# Mutations in a minibinder against a RatA family toxin

The target was a type II toxin-antitoxin system RatA family toxin from a Xanthomonadales bacterium.

Target sequence: MTVVHRSAIVPLPASALYALVNNVRDYPRWFNWCEGSEVLAEDEHSMHARLDLKVGPMQTAFSTHNRLWPDQRIELSLTDGPLESLSGAWTFKALGEQGCRVGLDLRFEFGGRLLGEAFRRGFEHLANRMVDDFVRVARAQAAEKKHD

Starting binder sequence: GGGESEEERRRKRRRIRELLEKLAEETPNEELKNAIRIIIREIDKMDEDGGDDDDDDELFFFLKEFLRSVLEIMNLSPEEQEIVERLLEIVDQ

Predicted starting complex, target first:
């Protein structure tokens, strides 16, 4: 069982960070580690999505069922993929009107003797950079809006 | 990647691919053969898509962890161990 815990404080509203993280459809446009995405189903309180991620040289697809608390939290659970288990959450804690602590907590497990450890370490590496990558996109979009 | 051109990176991927094929042919272990075939397939996809420096760095990181697992878990013949050591030299720089 591998655990990843990352957070960052960002001078942007919680709603902005939540909207980016929940915009699964745009991940392939924003991130070189995401080759594709598909929203399989969604409503006000949930989303079922599939992501094609690069872990090292390996393209791996997995699906999650996400429970949604707008501007506050997105809970993730694995529905399909090569992992034995995946669960976790994105959190968005408002720090005044203009700030947010964005966090990611993941727990996951890969099976297999030879490839499993490489996948686990590679996915751990990817997960540890996700918060920073989303913050980078959020800052770029905020700068673009100010110049419009 | 301060010292490596795209052509040099492609040569590295090709050399890695060749050594992985040799290892797959040499080993009687079906688990190892299958793992190697999966990795080779993904390297071939990288060559088709035109990988960049970040893709190569992620490949080398992944391969290093895989090869370490092979050395730790498996009883390798001298020929297999030589191939793994050559692969590690390339991916460790």

All structures and binding changes described here were computed predictions, not measurements.

## Asp54→Gln and Phe66→Trp

In the starting binder, Asp54 grazed target Asn32, and Phe66 rested against target Leu114 and Leu115. The design carrying Asp54→Gln and Phe66→Trp underperformed the start in silico. It could not be placed reliably on the target. Tryptophan may have been too bulky beside the leucines, but the two mutations were not tested separately.

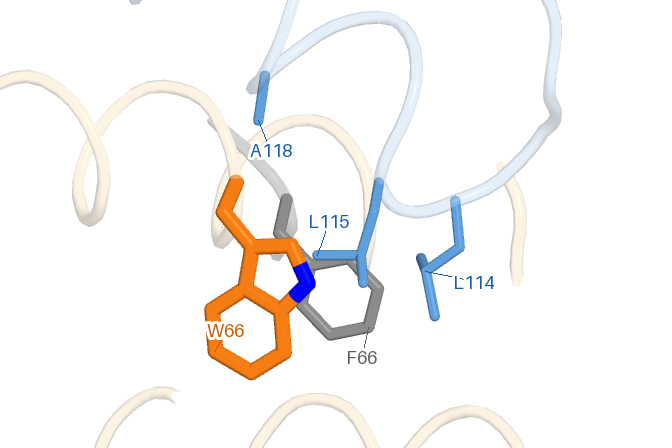
Phe66→Trp near target Leu114, Leu115 and Ala118, with the old side chain gray, the new one orange and target residues blue. Only one of the repeated predictions is pictured each time, with dashes for its possible hydrogen bonds; only those that persist from model to model count as bonds in the text.

## Glu42→Lys and Ile73→Gln

Binder Glu42 lay against target Pro57 and Met58, and binder Ile73 against target Arg113. Together, Glu42→Lys and Ile73→Gln were predicted to impair binding. Lys42 kept both neighbors, but Gln73 only brushed Leu114, and binder Phe62 lost target Gly56. Either the charge reversal or the loss of isoleucine's nonpolar surface could have been responsible.

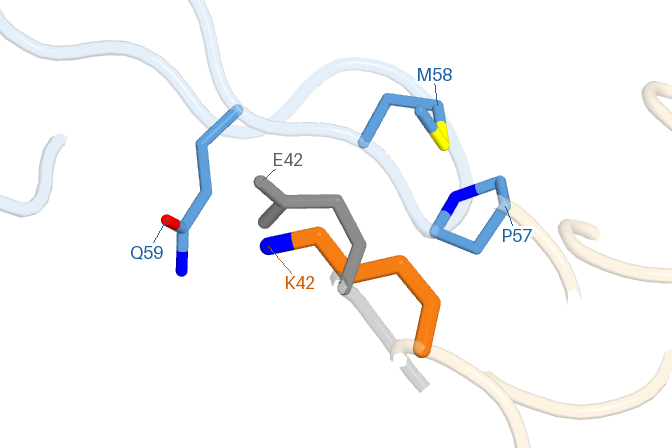
Glu42→Lys with target Pro57, Met58 and Gln59.

## Leu59→Ala

Leu59, in the binder's third helix, touched target Pro57. With Leu59→Ala, the design outperformed the start in silico and became the running best. Alanine still reached Pro57, although binder Ile38 lost target Leu115. A smaller side chain may have let the helix settle more comfortably against this target loop.

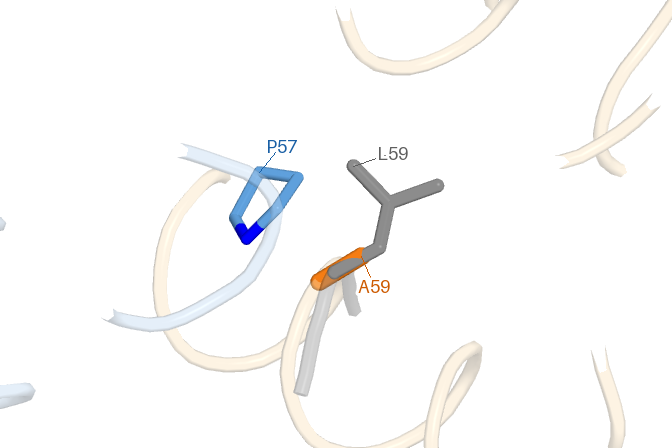
Leu59→Ala beside target Pro57.

## Glu42→Leu

The next mutation, Glu42→Leu, replaced the second-helix glutamate that met target Pro57 and Met58. Predicted binding fell far below that of the running best, and no dependable complex emerged. Although both neighbors were nonpolar, the position may have needed glutamate's unbranched stem and charged tip.

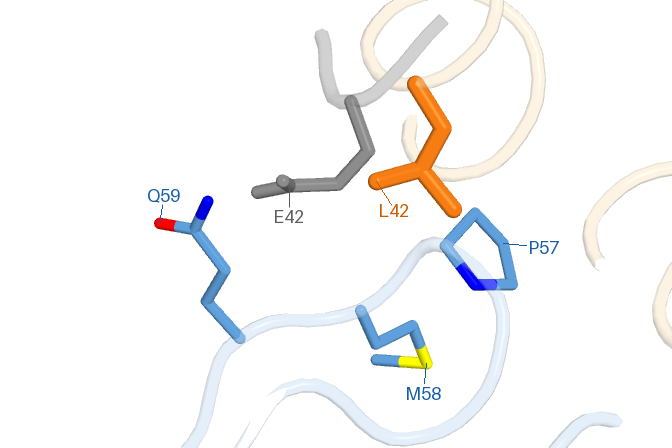
Glu42→Leu near target Pro57, Met58 and Gln59.

## Glu31→Asp

Binder Glu31 touched target Arg113 and Leu114 and formed a salt bridge with the arginine. Shortening it through Glu31→Asp was predicted to impair binding. Asp31 lost the bridge and only skimmed Leu114, while binder Ile38 regained Leu115. The same charge on a side chain one carbon shorter apparently could not reach Arg113.

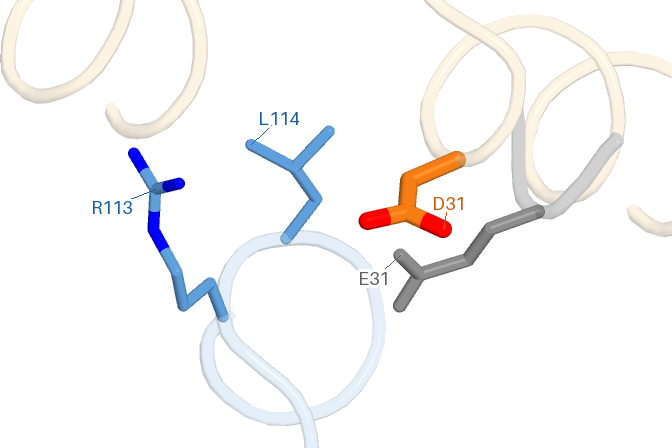
Glu31→Asp with target Arg113 and Leu114.

## Glu31→Asp and Phe66→Glu

This design combined Glu31→Asp, at the bridge to target Arg113, with Phe66→Glu, at the ring covering target Leu114 and Leu115. It underperformed the running best by a wide margin in silico, and its placement was uncertain. Because Asp31 alone had cost less, the charge introduced against two leucines probably added to the damage.

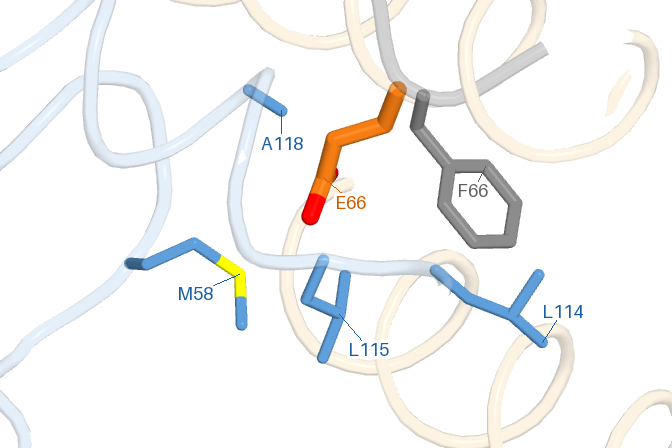
Phe66→Glu, overlaid on the earlier pose, near target Met58, Leu114, Leu115 and Ala118.

## Ala59→Val

Ala59→Val enlarged the binder side chain facing target Pro57. Predicted binding was essentially unchanged, and alanine was retained. Valine kept the proline contact. Elsewhere, binder Ile38 and Met46 gained target Leu115 and Pro57, respectively, while binder Glu65 lost target Ala118. The position seemed to accommodate either small residue better than leucine.

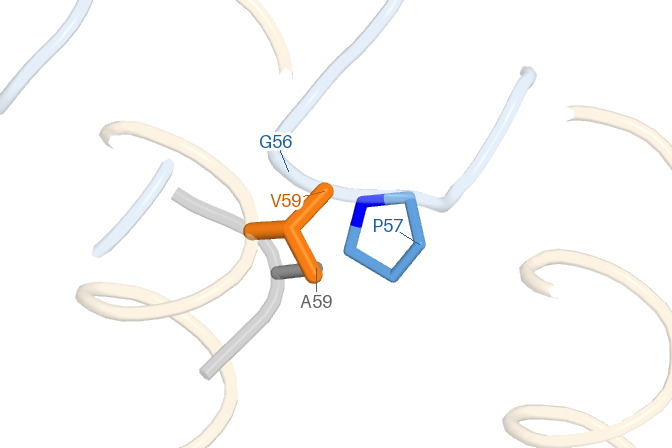
Ala59→Val beside target Gly56 and Pro57.

## Phe61→Trp

Binder Phe61 leaned on Arg121 in a target helix. Phe61→Trp was predicted to impair binding severely. The larger ring kept Arg121 and added Gly122 and His125, so lost contacts did not explain the result. Tryptophan may have crowded the two facing helices.

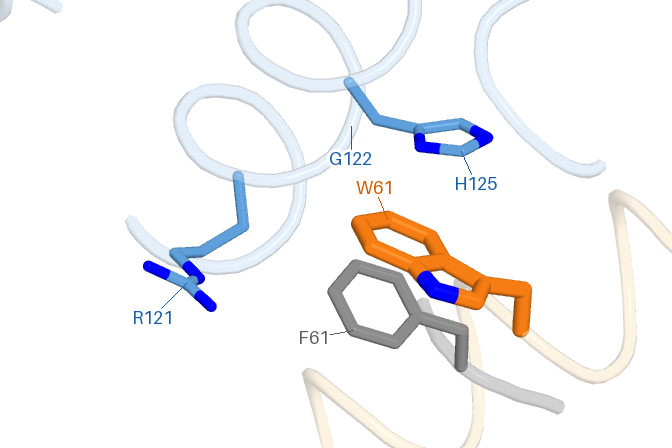
Phe61→Trp with target Arg121, Gly122 and His125.

## Val70→Phe

Val70, in the binder's third helix, made only marginal contact with target Leu114. The Val70→Phe design greatly underperformed the running best in silico and had no well-defined binding position. There was probably too little room for a ring beside Leu114, which several binder side chains already surrounded.

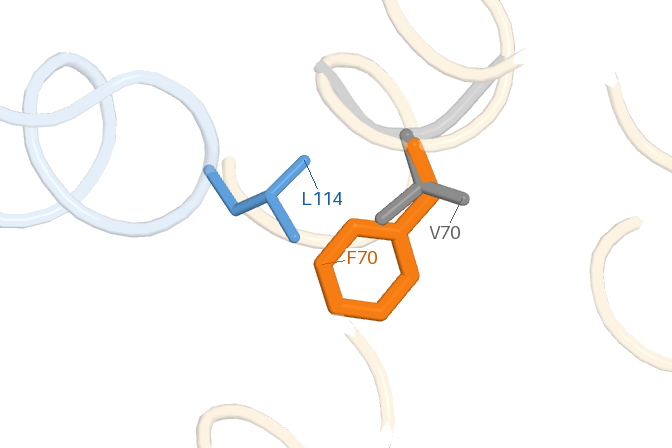
Val70→Phe, overlaid on the earlier pose, beside target Leu114.

## Glu31→Asn

Glu31→Asn put a short, neutral amide in place of the binder glutamate that paired with target Arg113 and touched Leu114. A large loss of binding was predicted, with no reliable arrangement of the two chains. Asparagine fared worse than the similarly sized aspartate had, suggesting that charge mattered here as well as length.

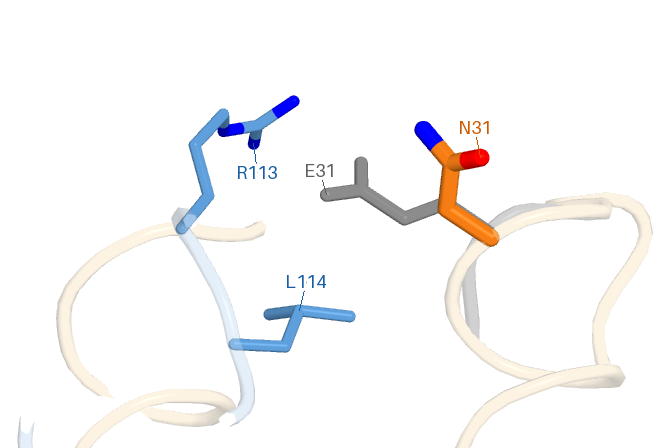
Glu31→Asn, overlaid on the earlier pose, near target Arg113 and Leu114.

## Glu65→Phe

In the running best, binder Glu65 lay against target Ala118 and Arg121. Glu65→Phe was predicted to improve binding and was carried forward with Ala59. The ring kept both contacts and added target Glu117, while binder Met46 gained target Pro57. A flat, nonpolar side chain probably covered the alanine and the arginine's stem better than glutamate had.

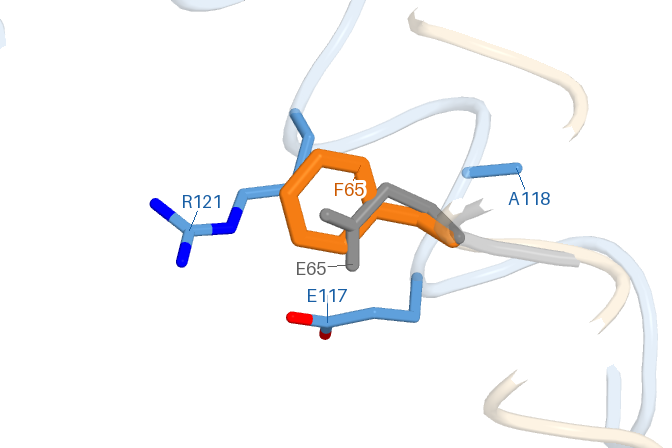
Glu65→Phe with target Glu117, Ala118 and Arg121.

## Ile38→Leu and Glu58→Phe

Binder Ile38 touched target Met58, and binder Glu58 formed a hydrogen bond with target His125. The design with Ile38→Leu and Glu58→Phe outperformed the running best in silico and replaced it. Leu38 only grazed Met58, whereas Phe58 met target Val55, Gly56, Gly122 and His125. Binder Phe62 also gained Val55, and binder Asp55 lost its salt bridge to target Lys54. The new ring plausibly filled space left open by the two glycines, but neither mutation was tested alone.

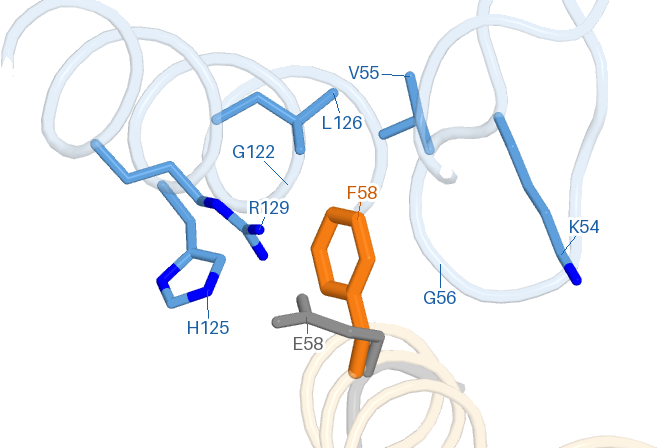
Glu58→Phe among target Lys54, Val55, Gly56, Gly122, His125, Leu126 and Arg129.

## Asp49→Lys

Asp49, in the binder's second helix, had no persistent contact with the target. Asp49→Lys left predicted binding about level with the running best and was not kept. Lys49 formed a salt bridge with target Glu35, and the bridge from binder Asp55 to target Lys54 returned. Such pairs may have added little because water competed for their charges.

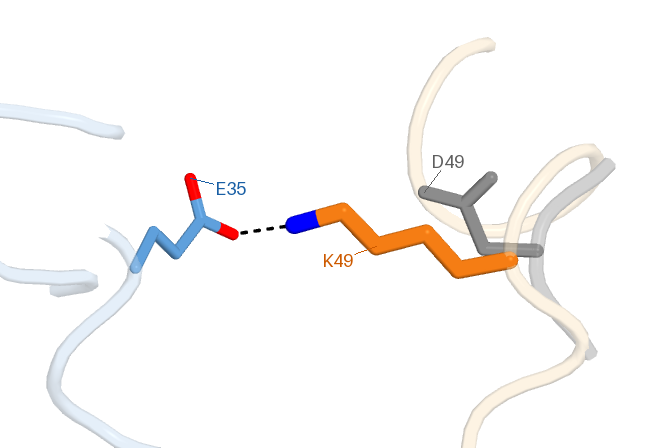
Asp49→Lys with target Glu35.

## Ile73→Lys and Met74→Leu

Binder Ile73 contacted target Arg113, and Met74, in the following binder loop, contacted target Leu114. With Ile73→Lys and Met74→Leu, the design matched the running best in silico without displacing it. Both contacts persisted, and Lys73 added a backbone hydrogen bond to Arg113. Lysine's long stem and leucine's nonpolar surface probably stood in adequately for the originals.

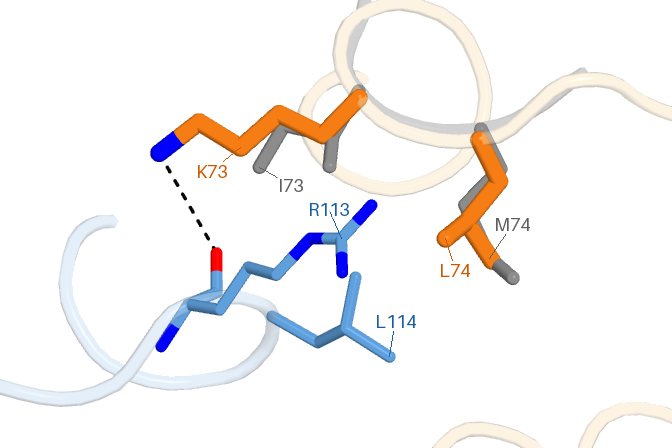
Ile73→Lys and Met74→Leu beside target Arg113 and Leu114.

## Glu31→Pro and Phe62→Leu

Binder Glu31 still bridged to target Arg113 and touched Leu114, while binder Phe62 sat among target Val55, Gly56, Pro57, Met58, Leu115, Ala118 and Phe119. Introducing Glu31→Pro and Phe62→Leu was predicted to impair binding sharply, and the binder's position became uncertain. Proline removed the charge and could have distorted the helix, while leucine may have underfilled the central pocket. Their effects could not be separated.

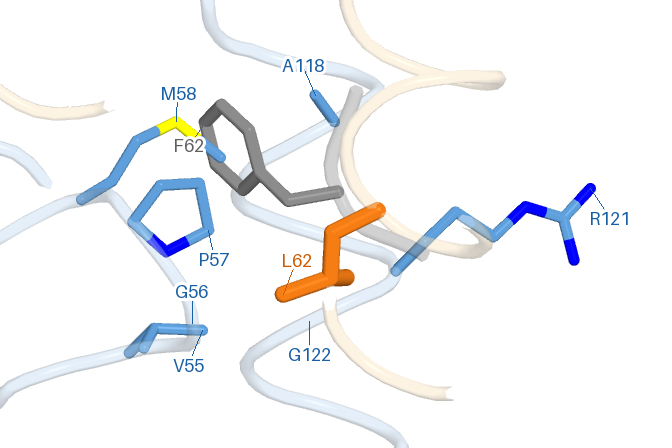
Phe62→Leu among target Val55, Gly56, Pro57, Met58, Ala118, Arg121 and Gly122.

## Phe61→Trp alongside Phe58 and Phe65

Phe61→Trp was repeated in the current running best, where binder Phe61 touched target His125 as well as Arg121. The design again underperformed heavily in silico. Tryptophan added target Gly122, and binder Asp55 regained its bridge to target Lys54. As before, the contacts did not account for the loss, although a poor fit of the larger ring would be consistent with both results.

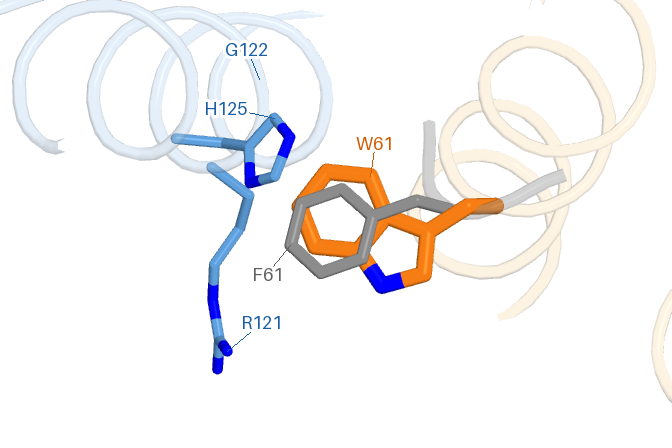
Phe61→Trp near target Arg121, Gly122 and His125.

## The final design

The best design overall carried Ile38→Leu, Glu58→Phe, Leu59→Ala and Glu65→Phe. It far outperformed the start in silico, and its interface was predicted with confidence.

Final binder sequence: GGGESEEERRRKRRRIRELLEKLAEETPNEELKNAIRLIIREIDKMDEDGGDDDDDDFAFFFLKFFLRSVLEIMNLSPEEQEIVERLLEIVDQ

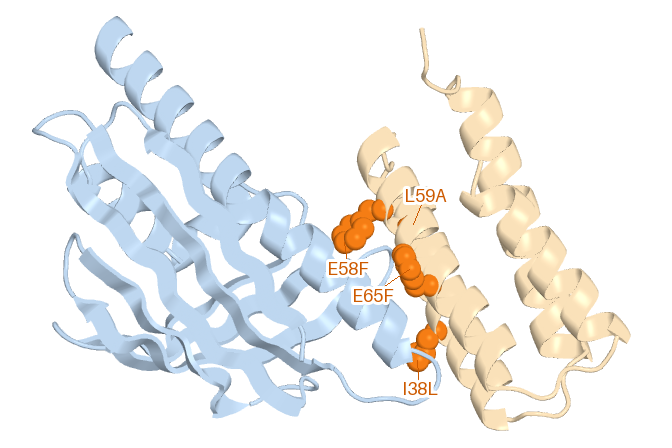
The final complex, with the target pale blue, the binder pale orange and side chains that differ from the start as orange spheres.

## What the target wants from a binder

The predictions favored a largely nonpolar interface built on phenylalanines in the binder's third helix. Phe62 occupied the center, between the target's Val55–Met58 segment and Leu115, Ala118 and Phe119. Phe58 reached Val55, Gly56, Gly122 and His125, Phe61 and Phe65 met Arg121, and Phe66 covered Leu114 and Leu115. Only at positions 61 and 65 did single mutations directly support phenylalanine.

Around these rings, the predictions favored alanine or valine at binder position 59 and glutamate at 42, both facing target Pro57. Position 31 did best with glutamate, which had the length and charge to pair with target Arg113. Binder Leu32, Ala35, Ile39 and Met46 supplied further nonpolar contacts but were never varied, and positions 73 and 74 tolerated lysine and leucine together.

The changes to avoid, according to the predictions, were larger rings at binder positions 61 and 70, leucine at 42, a shorter or neutral residue at 31, and probably a charge at 66. Extra contacts or salt bridges did not by themselves improve predicted binding.